User: The target is a Bacteroidales lysozyme, possibly a single domain of it: MRTTTGTKNKIKQFEGLRLEAYVCAAGVCTIGYGHTTSVKPGDVITEAQADAFFESDIRAVENQVNALPLHLGQYQFDAVVSFCFNVGIGKFKKSTLYKKIRADAYDSSIPAEFKKWIYGGGKILPGLVIRREWEAKRYQGLTI

The starting minibinder is: MSEEERKKVRKELKKALEEFEKEVKKWRKKNPGEDAIPHMEETEKEFPKLEKAQDRVVELLSKLQ

The predicted pose of the binder on its target:
Amino acid sequence: MRTTTGTKNKIKQFEGLRLEAYVCAAGVCTIGYGHTTSVKPGDVITEAQADAFFESDIRAVENQVNALPLHLGQYQFDAVVSFCFNVGIGKFKKSTLYKKIRADAYDSSIPAEFKKWIYGGGKILPGLVIRREWEAKRYQGLTI
Amino acid sequence: MSEEERKKVRKELKKALEEFEKEVKKWRKKNPGEDAIPHMEETEKEFPKLEKAQDRVVELLSKLQ
Repeated sequence: MRTTTGTKNKIKQFEGLRLEAYVCAAGVCTIGYGHTTSVKPGDVITEAQADAFFESDIRAVENQVNALPLHLGQYQFDAVVSFCFNVGIGKFKKSTLYKKIRADAYDSSIPAEFKKWIYGGGKILPGLVIRREWEAKRYQGLTI
Repeated sequence: MSEEERKKVRKELKKALEEFEKEVKKWRKKNPGEDAIPHMEETEKEFPKLEKAQDRVVELLSKLQ
């Protein structure tokens, strides 16, 4: 399964675009749309390079989610990919969120499990509150 | 939601955030260098007050959206 274009655009919006390397709230050297692999202080990229990093990074997350013993609809898949893009597949696989989805993808408590993941860099991050709310709604098919 | 109801939710949220910060300090002492709370069974069992406090914060934030 592949992420919809609309969801890819939302993920880009949540990550923001930075053409010069910076240290994110989690203390990781970052560039482009949340890209962290092999990033050094002082790195500079173009928008085309940021898009290429994003397409490679999103494909890797899609492959990881597709390898899990889950049975997701398109909206549910989109929400999980957005979550894993931000949080990482390792934390997802250990989470109560994953356990509930695996047990019953229509468990009514799943939206609340998305919304828990709002703490980073020593505080509640307003950007994560917004993102988790969108992901919870996307999972339910309630986003446009 | 009326402005009066919104005021009440914000007051409750302030209290919930104070409780959350108290429980986060306990968690961070045992988990130095962690940047995110791992919401999984082990955390729920070891830090039940942290998980409860965060559930309350999430609930109140959802009311304000």

Where do they meet?

Reply: The binder's three helices and the loop after helix 1 face a lysine-rich target surface, including Lys94 to Lys99 and Glu113 to Val129. All structures and binding effects described here are computed predictions, not laboratory measurements.

User: What does the first round's substitution, E44I in helix 2, do?

Reply: It scores about level with the start, which remains the parent sequence, the best design so far. Glu44 hydrogen-bonds to target Thr96 but sits near the like-charged target Glu113, while isoleucine only grazes Thr96. Losing the bond and relieving the repulsion may cancel out.

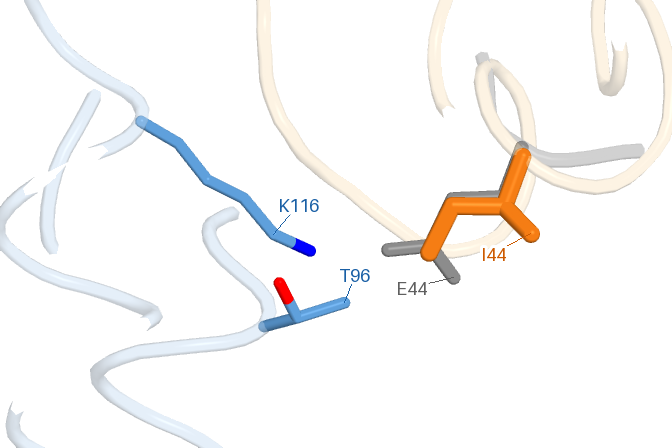
E44I beside target Thr96 and Lys116, with the old side chain gray, the new one orange and target residues blue. Here and below, any dashes link polar atoms that lie close in one sampled model; only those that persist from model to model count as bonds in the text.

User: And F20V in helix 1 with V58I in helix 3?

Reply: The pair scores far below the parent sequence and is dropped. Phe20 rests against target Tyr119 and Ile124, and Val58 against target Lys115, but the variant has no reliable placement. Shrinking the aromatic ring may cost hydrophobic contact, though neither substitution is isolated.

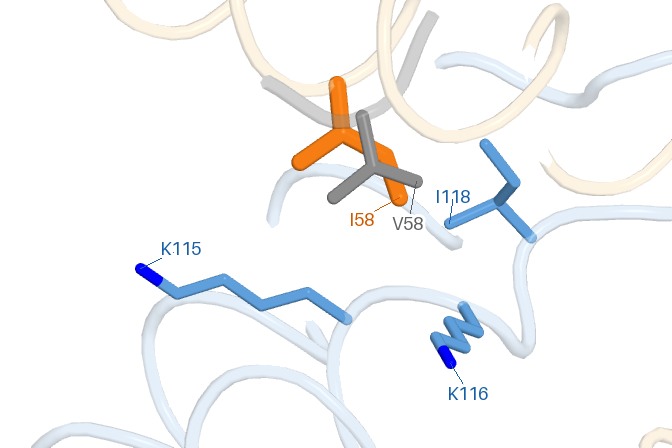
V58I with target Lys115, Lys116 and Ile118.

User: What about L61S in helix 3?

Reply: It underperforms in silico, so leucine stays. Leu61 lies against target Val129, and with serine the binder's position becomes uncertain. A small polar side chain probably cannot cover that hydrophobic spot.

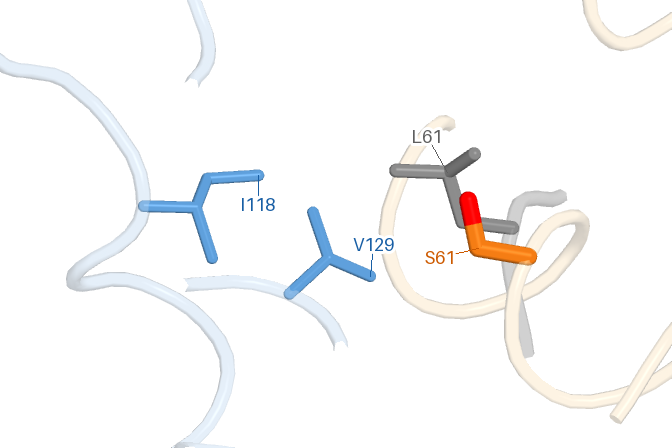
L61S near target Ile118 and Val129.

User: How do E41Q and E44Y fare together in helix 2?

Reply: The calculation strongly disfavors them, and both glutamates stay. Glu41 forms a salt bridge with target Lys99 and Glu44 bonds to target Thr96, whereas the variant yields no trustworthy complex. Neutral glutamine cannot preserve the charge pair, but tyrosine's bulk could also matter.

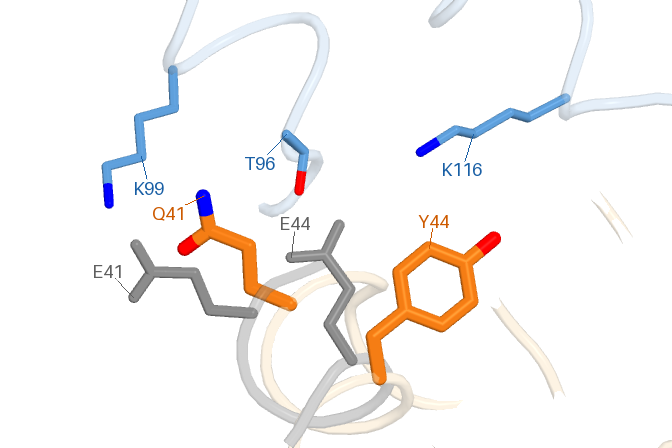
E41Q and E44Y laid onto the earlier design's pose, with target Thr96, Lys99 and Lys116.

User: What happens with M40Y in the loop?

Reply: It outperforms the start in silico and becomes the parent sequence. Methionine contacts target Lys94, while tyrosine also reaches target Lys91 and Ser95, and binder Glu41 gains a backbone hydrogen bond to target Thr96. The broad ring plausibly suits the hydrocarbon stems of those lysines.

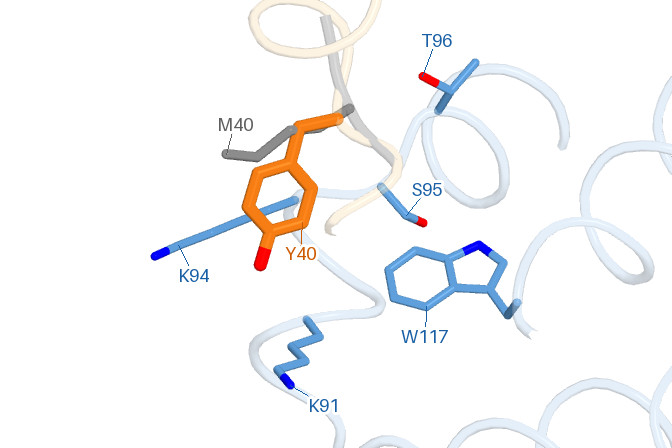
M40Y among target Lys91, Lys94, Ser95, Thr96 and Trp117.

User: And D35A in the loop with Q54E in helix 3?

Reply: This round is expected to hurt, and neither is kept. Ala35 retains backbone bonding to target Gly121 and adds Gly122, but loses aspartate's packing against Gly121. Glu54 gives up glutamine's hydrogen bond to the backbone of target Lys116, presumably because a carboxylate has no hydrogen to donate. Binder His39 and Glu41 also lose some bonding to target Thr96, so the cause may be shared.

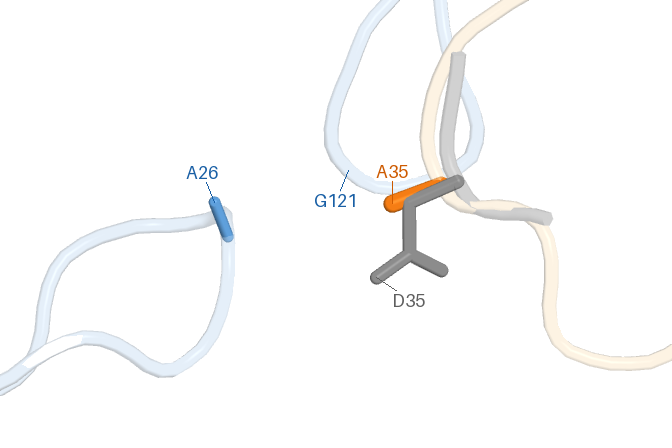
D35A with target Ala26 and Gly121.

User: What about R28K in helix 1 with E51Y in helix 3?

Reply: Together they score far above the parent sequence, and both carry forward. Arg28's hydrogen bond to target Tyr119 gives way to a glancing contact, and Glu51's salt bridge with target Lys116 goes, with Tyr51 finding no consistent partner. Binder Tyr40 does gain contact with target Trp117, but the contacts hardly explain so large an improvement.

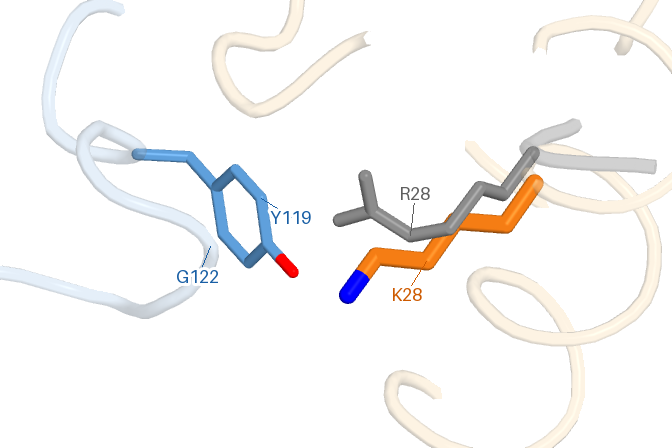
R28K near target Tyr119 and Gly122.

User: How does the loop substitution H39F do?

Reply: It is expected to be a much weaker binder and is set aside. His39 nestles against target Lys116 and Trp117, hydrogen-bonds to the Lys116 backbone, and holds target Thr96 through its own backbone. With phenylalanine, no dependable arrangement emerges. Its ring cannot make the side-chain bond, which may matter in this version of the loop.

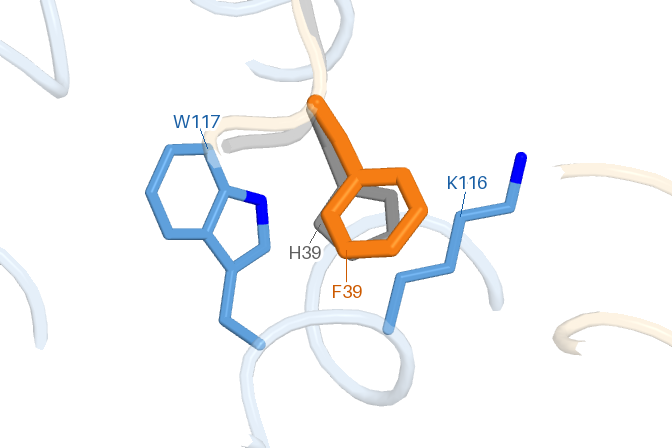
H39F beside target Lys116 and Trp117.

User: And E41N in helix 2?

Reply: It underperforms badly in silico, so Glu41 remains. Glutamate pairs with target Lys99, while the asparagine variant cannot be placed with confidence. Asparagine is shorter and uncharged, suggesting that reach, charge or both matter here.

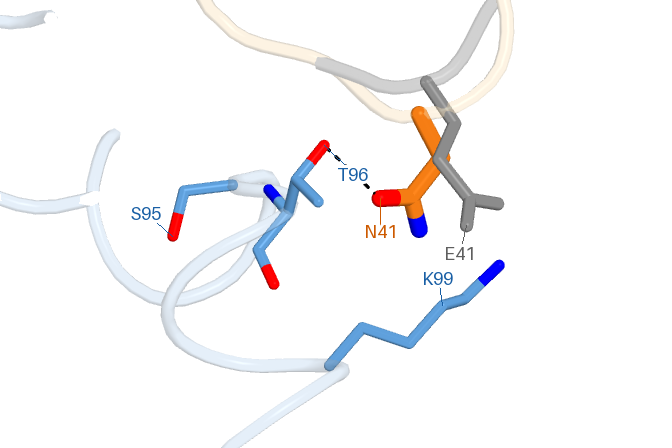
E41N with target Ser95, Thr96 and Lys99.

User: What does F20D do in helix 1?

Reply: It scores far lower and is discarded. The ring's contact with target Tyr119 and Ile124 gives way to an unresolved binding mode. Aspartate is small and costly to bury, and with the earlier valine result this points to a need for a large hydrophobic side chain.

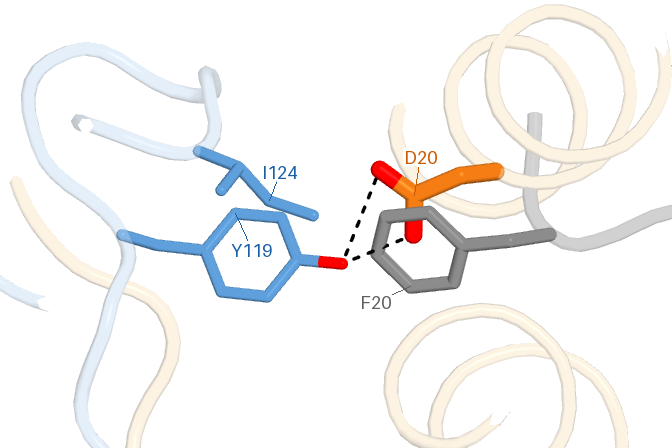
F20D near target Tyr119 and Ile124.

User: What about D35F, A36I and H39F in the loop, plus V58I?

Reply: The set is heavily disfavored by the calculation, leaving the parent sequence unchanged. There, Asp35 makes backbone bonds with target Gly121 and Gly122, Ala36 skims target Gly120 and its surroundings, His39 bonds to target Lys116, and Val58 meets target Lys115 and Ile118. The variant's placement is unreliable. Bulk near the glycines could be responsible, but the effects cannot be separated.

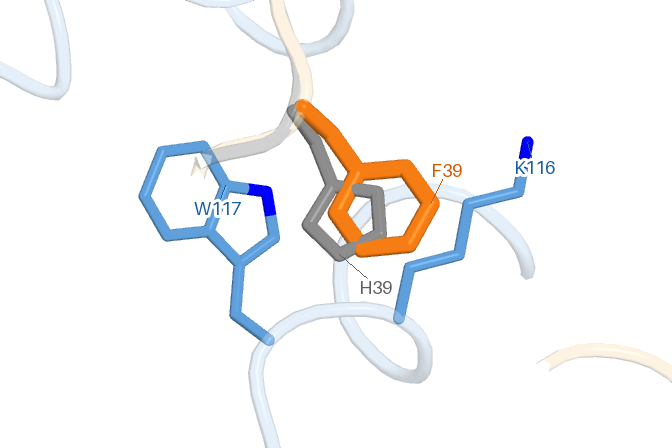
H39F from this combination, with target Lys116 and Trp117.

User: And A36M alone?

Reply: It is expected to hurt considerably, so alanine stays. Methionine turns light contact into packing against target Val87 and Lys91. However, binder Asp35 loses its packing against target Gly121 and its backbone bond to Gly122, and binder Ser62 loses a hydrogen bond to target Glu133. The longer side chain may lever the loop out of place.

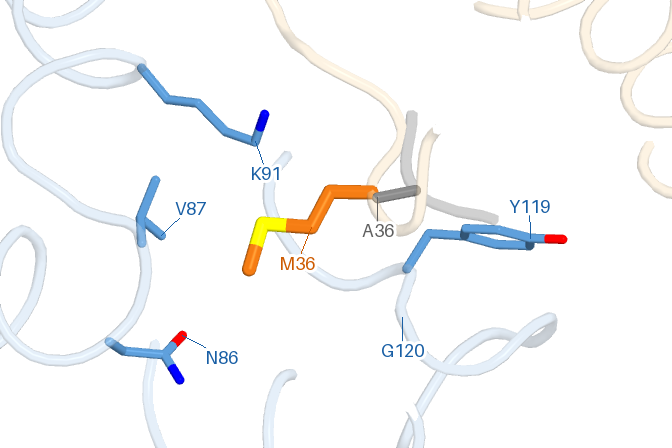
A36M among target Asn86, Val87, Lys91, Tyr119 and Gly120.

User: How does Q54M fare in helix 3?

Reply: The calculation favors it, and it joins the parent sequence. The hydrogen bond to the backbone of target Lys116 disappears, and methionine only brushes target Lys116, Ile118 and Tyr119, but binder Asp55 gains a salt bridge with Lys116. The old bond thus looks dispensable. A flexible nonpolar chain may suit this partly hydrophobic spot better than glutamine or glutamate.

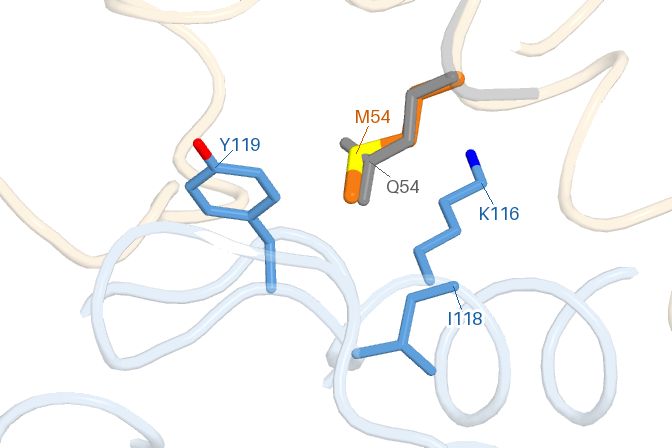
Q54M with target Lys116, Ile118 and Tyr119.

User: What about V24D in helix 1 with P38R in the loop?

Reply: They score far below the parent sequence and are dropped. Val24 leans on target Tyr119 and Pro38 lightly meets target Trp117, while the variant has no convincing docked position. Aspartate against an aromatic ring, or arginine near the target's lysines, could each be unfavorable.

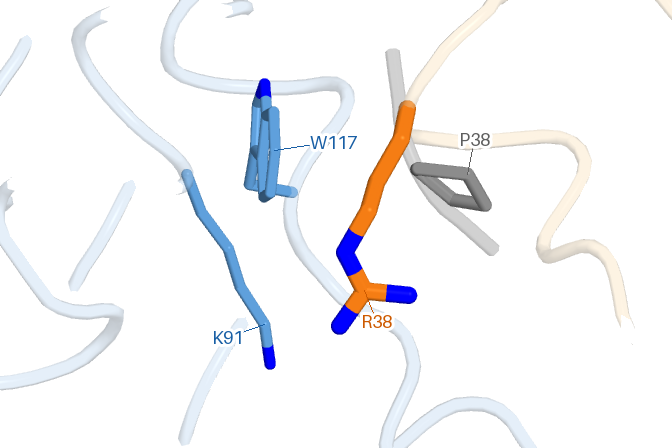
P38R near target Lys91 and Trp117.

User: And I37D in the loop, E41P and E44N in helix 2, and Q65L at the C-terminus?

Reply: This variant is expected to bind much more weakly and is not kept. Asp37 loses isoleucine's contact with target Tyr119, Pro41 loses the bridge to target Lys99, and Asn44 loses the bond to target Thr96. Leu65 touches target Glu133 as glutamine does. Binder Tyr51 and Met54 gain contacts, but Asp35 releases the target glycines, so the damage appears widespread.

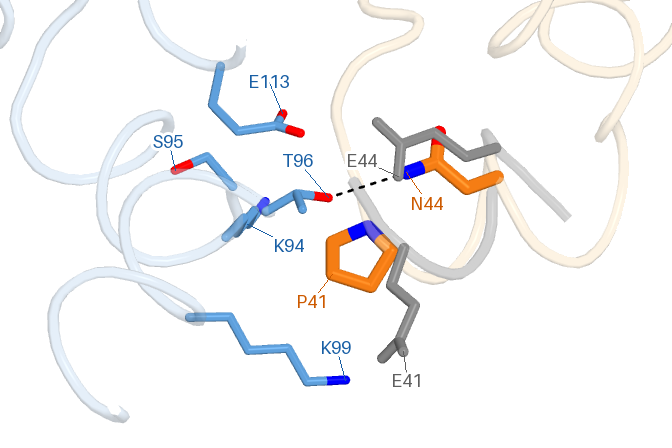
E41P and E44N with target Lys94, Ser95, Thr96, Lys99 and Glu113.

User: What comes of L17I in helix 1 with D35E, A36L and Y40H in the loop?

Reply: They underperform by a wide margin in silico, and the parent sequence stands. Leu17 only grazes target Ile124, Asp35 and Ala36 lie along the target glycines, and Tyr40 covers target Lys94, Ser95 and Trp117. No clear complex is predicted afterward. Enlarging Ala36 is again suspect, though the smaller ring at 40 could contribute.

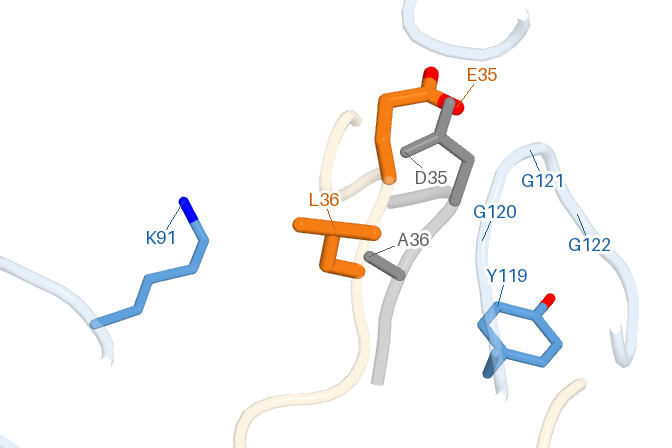
D35E and A36L beside target Lys91, Tyr119, Gly120, Gly121 and Gly122.

User: What about K14A in helix 1, P38F and H39F in the loop, and T43V in helix 2?

Reply: This combination scores above the parent sequence and replaces it. Phe38 presses against target Lys91 and Trp117, where proline barely reaches Trp117. Phe39 loses histidine's bond to target Lys116 but keeps the packing and the backbone pairing with target Thr96. Binder positions 14 and 43 make no lasting target contact before or after. Binder Glu41 shifts its backbone bond from target Thr96 to Lys94, and Tyr51 engages target Glu113 and Lys116. Since H39F alone is strongly disfavored, its companions, perhaps Phe38, seem to accommodate it, but none can be credited individually.

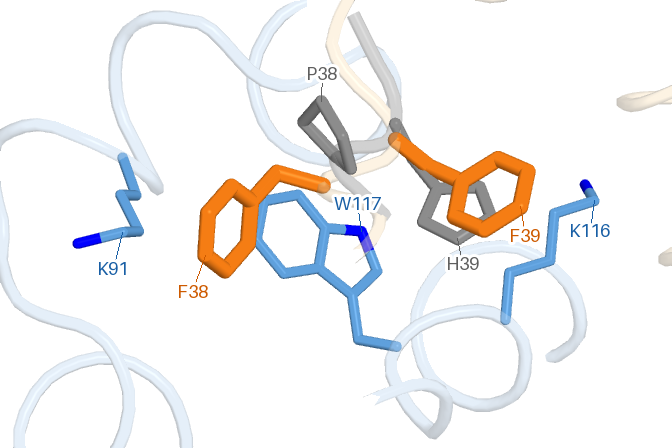
P38F and H39F with target Lys91, Lys116 and Trp117.

User: And V24I in helix 1?

Reply: It is strongly disfavored by the calculation, so valine stays. Val24 now only skims target Tyr119, and isoleucine makes fuller contact with it. The contacts do not explain this result.

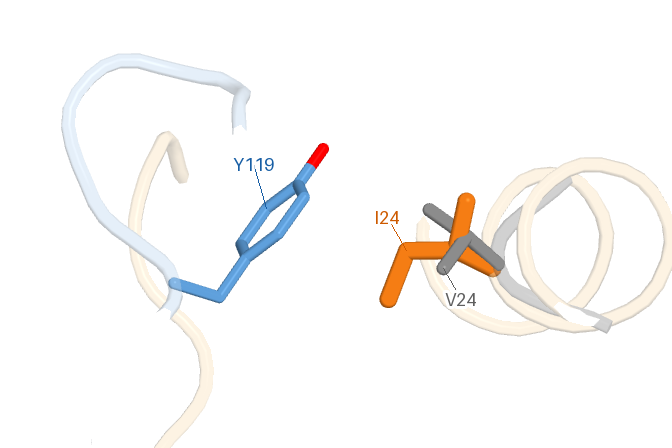
V24I beside target Tyr119.

User: Which design is best overall?

Reply: The one carrying K14A, R28K, P38F, H39F, M40Y, T43V, E51Y and Q54M. It scores far above the start and has a confidently predicted interface: MSEEERKKVRKELAKALEEFEKEVKKWKKKNPGEDAIFFYEEVEKEFPKLYKAMDRVVELLSKLQ

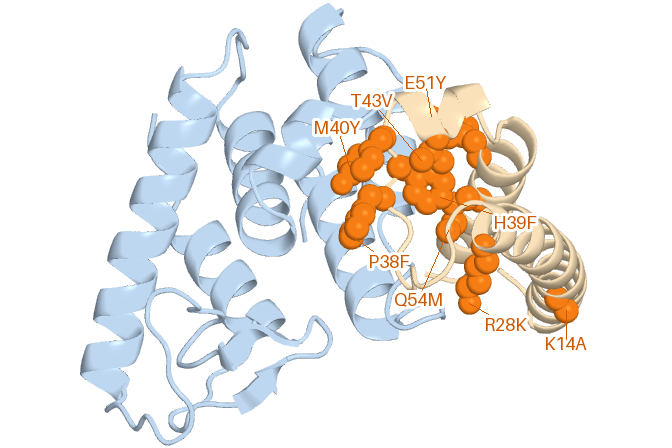
The final complex, with the target pale blue, the binder pale orange and side chains that differ from the start as orange spheres.

User: What does this target want from a binder?

Reply: The predictions favor a binder loop that pairs its backbone with the target's and lays aromatic rings over Trp117 and the nearby lysines. Binder Asp35, Ile37, Phe39 and the adjoining Glu41 bond to the backbone of target Gly121 and Gly122, Tyr119, Thr96 and Lys94, respectively. Among the binder's rings, Tyr40 is favored on its own, while Phe38 and Phe39 are supported only in combination, as is Tyr51 in helix 3.

Around that loop, the predictions favor hydrophobic binder side chains: Phe20 against target Tyr119 and Ile124, Met54 against target Lys116 and Ile118, and Leu61 against target Val129. Acidic binder residues complement the positive charges, with Glu41 reaching target Lys99 and Asp55 reaching target Lys116.

They argue against small or polar residues at binder positions 20 and 61, loss of the charge at 41, and added bulk at 24 or 36. At those last two positions, more contact with the target comes with a much poorer prediction, so extra packing alone is no guide to a better design.